The target is a DUF951 domain-containing protein from the Terrabacteria group.

Target sequence: MISNDEYQLDSIVEMKKAHPCLSKSKQFKVVRLGADIKIKCLGCGNIIMLERNDFNSKVKKILKK

Starting antibody Fv, with VH and VL each numbered sequentially: VH: EVQLVESGPSLVKPSQTLSLTCSVTGDSITRNYWNWIRKFPGNKLEFMGYISYSGRTVYKPSLKSRISITRDTSKNQYFLQLNSVTAEDTATYYCARLHAIGNLIFAPIGYWGQGTSVTVSS VL: DIQMTQTTSSLSASLGDGITISCRASQDISNELNWYQQKPDGTVKLLIYYASRLQSGVPSRFSGSGSGTDYSLTISNLEQEDIATYFCQQSEELPWTFGGGTKLEIK

Predicted structure:
Amino acid sequence: MISNDEYQLDSIVEMKKAHPCLSKSKQFKVVRLGADIKIKCLGCGNIIMLERNDFNSKVKKILKK
Amino acid sequence: EVQLVESGPSLVKPSQTLSLTCSVTGDSITRNYWNWIRKFPGNKLEFMGYISYSGRTVYKPSLKSRISITRDTSKNQYFLQLNSVTAEDTATYYCARLHAIGNLIFAPIGYWGQGTSVTVSS
Amino acid sequence: DIQMTQTTSSLSASLGDGITISCRASQDISNELNWYQQKPDGTVKLLIYYASRLQSGVPSRFSGSGSGTDYSLTISNLEQEDIATYFCQQSEELPWTFGGGTKLEIK
Repeated sequence: MISNDEYQLDSIVEMKKAHPCLSKSKQFKVVRLGADIKIKCLGCGNIIMLERNDFNSKVKKILKK
Repeated sequence: EVQLVESGPSLVKPSQTLSLTCSVTGDSITRNYWNWIRKFPGNKLEFMGYISYSGRTVYKPSLKSRISITRDTSKNQYFLQLNSVTAEDTATYYCARLHAIGNLIFAPIGYWGQGTSVTVSS
Repeated sequence: DIQMTQTTSSLSASLGDGITISCRASQDISNELNWYQQKPDGTVKLLIYYASRLQSGVPSRFSGSGSGTDYSLTISNLEQEDIATYFCQQSEELPWTFGGGTKLEIK
């Protein structure tokens, strides 16, 4: 589980599971911070929303801070 | 498949508290985000707030001093309380869930209830 | 708050025509623009999300376009069932805000 200070707006992360889109991408860009965070799939461009602590548990690694 | 149904009084007196219930079938309110949205006379829509899958709330700032959104997970229901109402709170009130594909949640509103009309009048 | 403007409040068109409904945001919303249809019976449905993504079950004669502050909904080959009010909505930042709606009538 990563902590909140390991990433910021526009950070790129690898998620533990691929987004269910045709791109098979695990790479996401952080596009909104807060108690609810939004991340954009770099494969298909879809923006998903989840609670921040849930996000922190689902990140595999930070690719770009 | 997912259905949301609003219920509560259709007439509330000024200065009182408006209380509404959203009854949900076809999904669990411990998943996704559960919203209250209202439509004023003249077709103006306003997002009021939501309760998240973990029970955390977010409110429109202009309503924050008078709004409360709560839930009862055992009944699969969530609630709106709006305190100190005036005629300006007269609207059709909708409960709504965000769009989802599998476990992924998207910000647009995917399902709306039928709406319930509330008039605030003395 | 981000203001959403639909300058056309009502439109009349004939069956089989194409129409375009415009929506403008007061600031860049990075394609986080959604379209909803409210039928005369009050039923509300999501049509398009993220500016151009067609919701499952929505006919392909509906399409969305735009970027930045300027967005459009296009309905081609109009059918009787398309009589409705259409609302745009931004989901870029809270509080989410809606346009004033465009009522479509078939003449």

Every structure and binding effect described here comes from computation, not from an experiment.

## Alanine at VH 108

What happens with P to A at position 108 of VH? This CDR-H3 proline makes no lasting contact with the target.

The substitution is predicted to be beneficial, and the mutant becomes the parent. Alanine makes no lasting contact either, so the interface offers no direct explanation. Removing the proline ring may let the loop settle more comfortably.

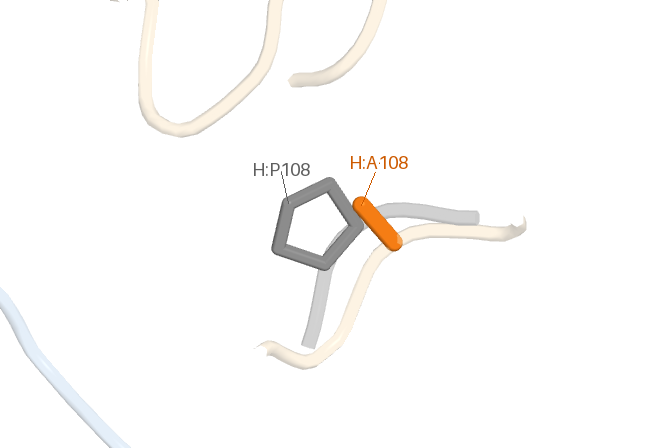
VH P to A at position 108, with the old side chain gray and the new one orange; target residues, blue in these close-ups, are too distant to appear here. The close-ups each come from a single predicted structure, whose polar contacts are dashed; only those that persist from model to model count as bonds in the text.

## Proline at VH 107

Next door, VH A107 only grazes target K38 and M49. How does A to P at position 107 fare?

Predicted binding is stronger, so the proline is carried forward. Its ring rests against target K38 and I47. It probably supplies nonpolar surface that alanine lacks, and it may also steady the loop.

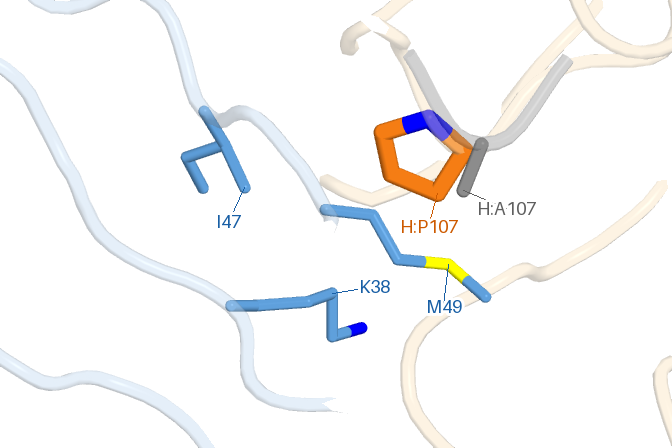
VH A to P at position 107, with target K38, I47 and M49.

## Arginine at VH 33

VH Y33, in CDR-H1, lies against target D36 and M49 and hydrogen bonds to both D36 and the backbone of E51. What does Y to R at position 33 do?

The calculation strongly disfavors it, and tyrosine stays. Arginine forms a salt bridge with target D36 and still touches M49, but the bond to the E51 backbone disappears. VH Y50 and L98 also lose touch with target M49, and VH P107 with target K38, although VL E32 gains contact with that lysine. A charge pair apparently cannot replace a ring that fits the surface and positions its hydroxyl precisely.

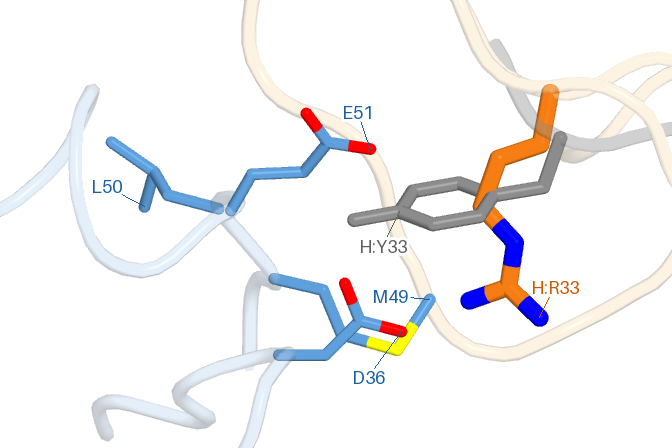
VH Y to R at position 33, with target D36, M49, L50 and E51.

## Glutamine at VH 53

In CDR-H2, VH Y53 leans on target E51 and hydrogen bonds to its backbone and to target D54. What follows from Y to Q at position 53?

This mutant is expected to reduce affinity and is set aside. Glutamine hydrogen bonds to target E51 through its own backbone, and VH S54 gains a similar bond. However, the ring contact and the link to D54 are gone, which likely accounts for the loss.

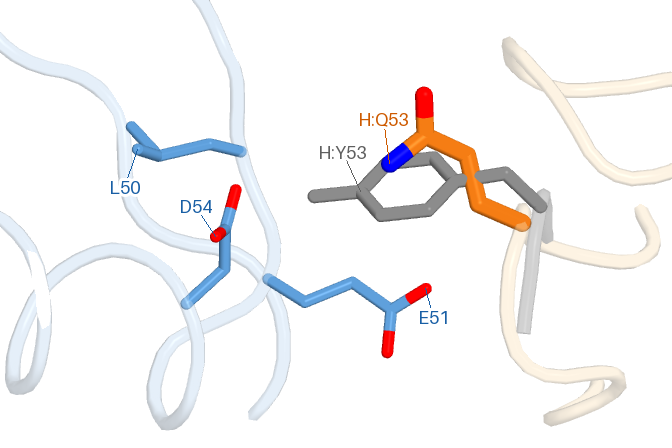
VH Y to Q at position 53, with target L50, E51 and D54.

## Proline at VH 104

How does CDR-H3 respond to L to P at position 104? In the parent, VH L104 sits against target H19 and I48.

The substitution is predicted to be neutral, and leucine is kept. Proline touches the same residues along with target P20, suggesting that either nonpolar shape can cover this patch.

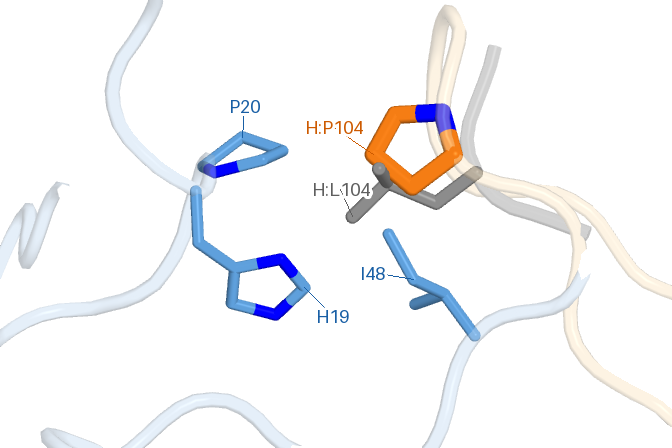
VH L to P at position 104, with target H19, P20 and I48.

## Arginine at VH 53

What about Y to R at position 53 of VH, replacing the tyrosine that contacts target E51 and D54?

Predicted binding is weaker, leaving the parent unchanged. Arginine makes a salt bridge with target D54 but brings its positive charge near target K58. Like glutamine, it gives up the ring contact with E51, and a new backbone hydrogen bond from VH S54 does not compensate. The missing ring is the likely common cause, with repulsion a possible extra cost here.

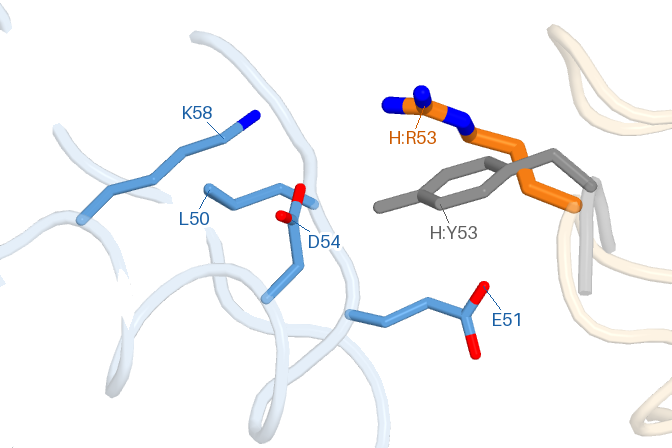
VH Y to R at position 53, with target L50, E51, D54 and K58.

## Tyrosine at VH 106

VH F106, in CDR-H3, lies across target N46 and I48. What is the effect of adding a hydroxyl, with F to Y at position 106?

The calculation favors this mutant, which becomes the new parent. The ring keeps its contacts while the hydroxyl hydrogen bonds to target H19. Nearby, VL R53 trades its hydrogen bond to target N46 for simple side-chain contact. The gain plausibly comes from reaching a polar partner without sacrificing the aromatic fit.

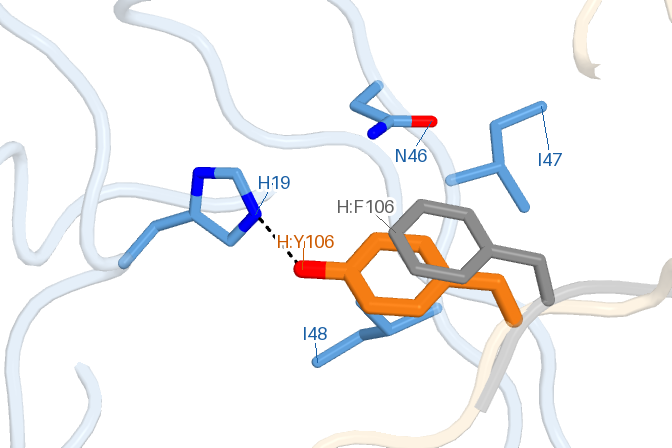
VH F to Y at position 106, with target H19, N46, I47 and I48.

## Valine at VH 105

VH I105 pairs with target M49 through a hydrogen bond between their backbones. Does I to V at position 105 matter?

Predicted binding is essentially unchanged, and isoleucine remains. Valine preserves the bond, as one might expect when the main chain does the work and both side chains are beta-branched.

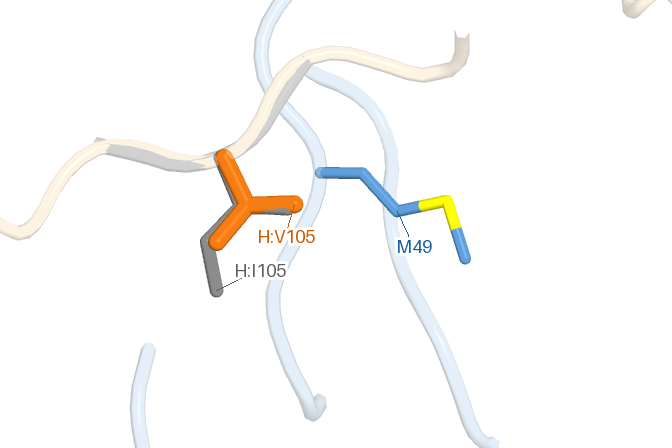
VH I to V at position 105, with target M49.

## Phenylalanine at VH 50

In CDR-H2, VH Y50 hydrogen bonds to target D36 and touches M49. What comes of Y to F at position 50?

The calculation shows no clear preference, so tyrosine is retained. Phenylalanine stays against target M49 but cannot bond to D36, and VH L98 slips out of contact with M49. The hydroxyl seems dispensable, perhaps because VH Y33 and R56 also engage that aspartate.

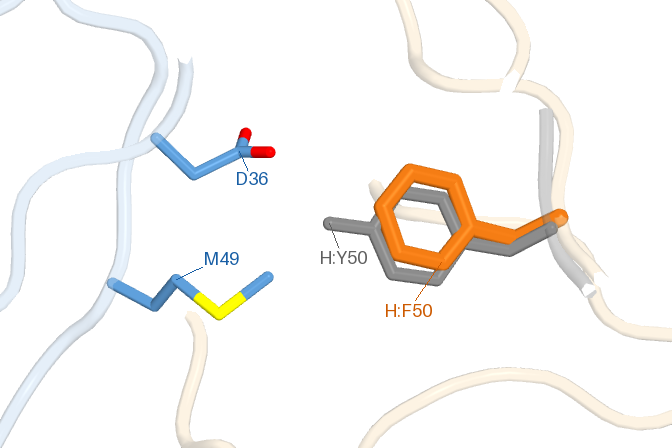
VH Y to F at position 50, with target D36 and M49.

## Glutamine at VH 106

VH Y106 covers target N46 and I48 and bonds to H19. Where does Y to Q at position 106 lead?

It is predicted to be deleterious and is not adopted. Glutamine hydrogen bonds to target N46 but loses the H19 bond and the broad contact with N46 and I48. Taken with the phenylalanine comparison, this suggests that a polar group helps here when an aromatic ring carries it.

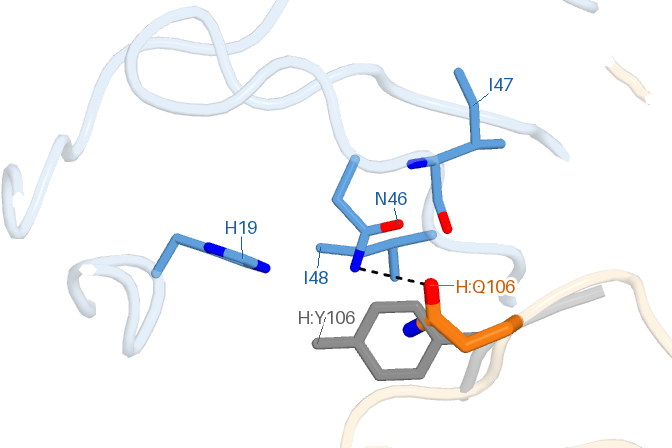
VH Y to Q at position 106, with target H19, N46, I47 and I48.

## Isoleucine at VH 33

How does Y to I at position 33 of VH compare with the tyrosine that spans target D36, M49 and the E51 backbone?

The mutant is expected to reduce affinity, so the parent stands. Isoleucine touches only target M49. VH R56 also loses its salt bridge with target E51, while VH S54 gains a backbone bond to it. Arginine and isoleucine each offer part of tyrosine's chemistry, and this site appears to need the combination.

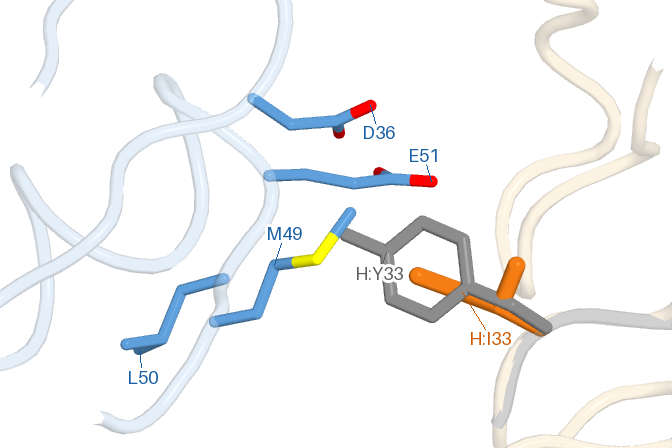
VH Y to I at position 33, with target D36, M49, L50 and E51.

## Tyrosine at VL 94

VL L94, in CDR-L3, just brushes target R32. What does L to Y at position 94 bring?

The predicted effect is neutral, and leucine stays. Tyrosine finds no persistent partner on the target, and VH Y50 loses contact with target M49 at no evident cost. This VL position probably lies too far toward the rim to contribute much.

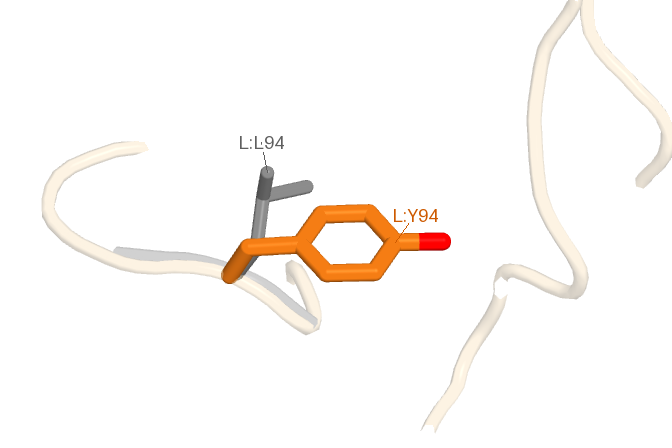
VL L to Y at position 94, with no target residue near enough to be drawn.

## Isoleucine at VH 107

In the current parent, VH P107 nestles against target K38, I47 and M49. What changes with P to I at position 107?

Affinity is expected to stay about level, and proline is kept. Isoleucine holds those contacts and adds target I48, but VH Y50 and L98 lose touch with M49, so gains and losses may cancel. The result also suggests that proline's advantage over alanine owes more to filling space than to rigidity.

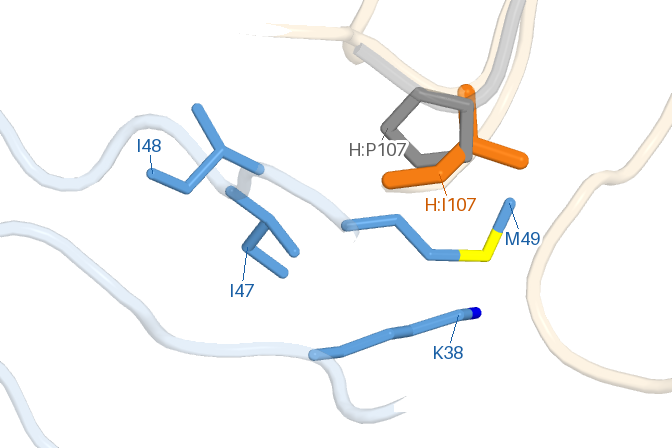
VH P to I at position 107, with target K38, I47, I48 and M49.

## Serine at VH 98

VH L98, at the base of CDR-H3, touches target M49. What is the result of L to S at position 98?

The calculation disfavors it, and leucine is retained. Serine makes no lasting contact with the target. Since some neutral mutants also lose the contact between this position and M49, that alone is an incomplete explanation. A small polar residue may additionally leave a gap among nonpolar neighbors.

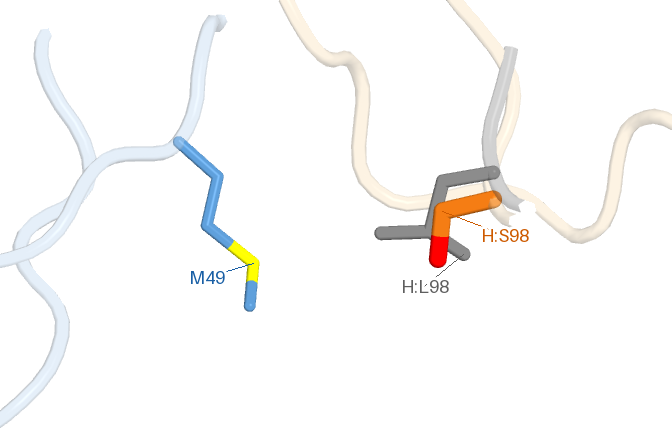
VH L to S at position 98, with target M49.

## Phenylalanine at VH 107

What does P to F at position 107 of VH do where proline meets target K38, I47 and M49?

Predicted binding is much weaker, and the mutant is dropped. The modelled complex is too uncertain for its contacts to be interpreted. Given that proline and isoleucine both fit, the aromatic ring may simply be too bulky.

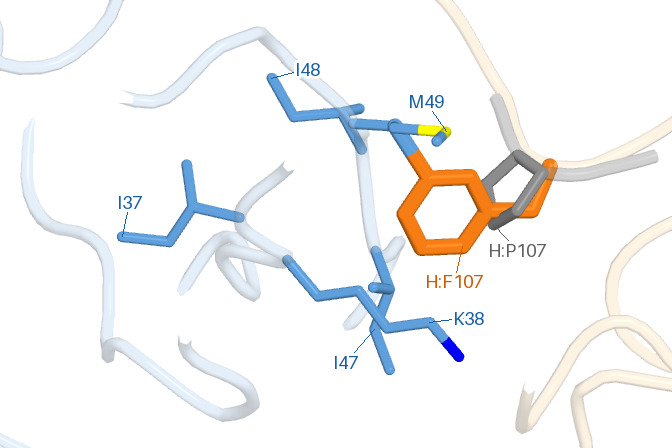
VH P to F at position 107, with target I37, K38, I47, I48 and M49.

## The resulting design

The best design carries three VH substitutions, all in CDR-H3: F to Y at position 106, A to P at position 107 and P to A at position 108. Its predicted binding is much stronger than that of the starting antibody, and its interface is modelled with confidence.

Final sequence: VH: EVQLVESGPSLVKPSQTLSLTCSVTGDSITRNYWNWIRKFPGNKLEFMGYISYSGRTVYKPSLKSRISITRDTSKNQYFLQLNSVTAEDTATYYCARLHAIGNLIYPAIGYWGQGTSVTVSS VL: DIQMTQTTSSLSASLGDGITISCRASQDISNELNWYQQKPDGTVKLLIYYASRLQSGVPSRFSGSGSGTDYSLTISNLEQEDIATYFCQQSEELPWTFGGGTKLEIK

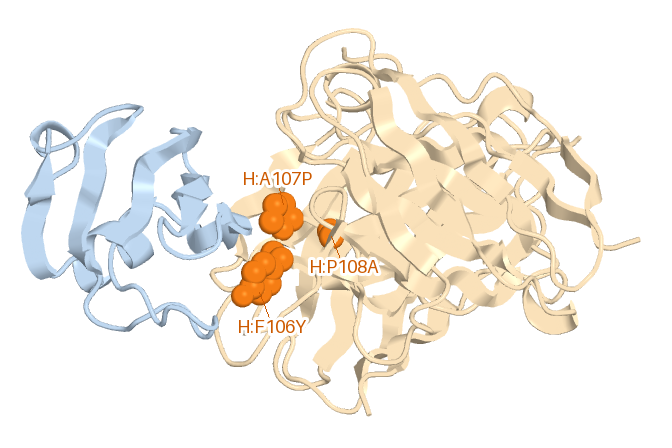
The whole final complex, with the target pale blue, the binder pale orange and the side chains that differ from the start as orange spheres.

## What this target wants

The predictions favor a binder that covers the target strand containing I47, I48 and M49 with nonpolar side chains and meets its polar neighbors with hydrogen bonds. Tyrosine is preferred at VH 33 for target D36, M49 and E51, at VH 53 for E51 and D54, and at VH 106 for H19, N46 and I48. VH 107 suits a medium-sized nonpolar residue, either proline or isoleucine. Leucine is favored over serine at VH 98, and alanine over proline at VH 108.

There is more latitude at VH 50, 104 and 105 and at VL 94. VH R56 and VL E32 form modelled salt bridges with target D36 and E51 and with target K38, respectively, but neither is tested by substitution.

The calculations argue against an aromatic ring at VH 107 and against exchanging the tyrosines at VH 33, 53 and 106 for the nonaromatic residues tried, even when the exchange creates a salt bridge.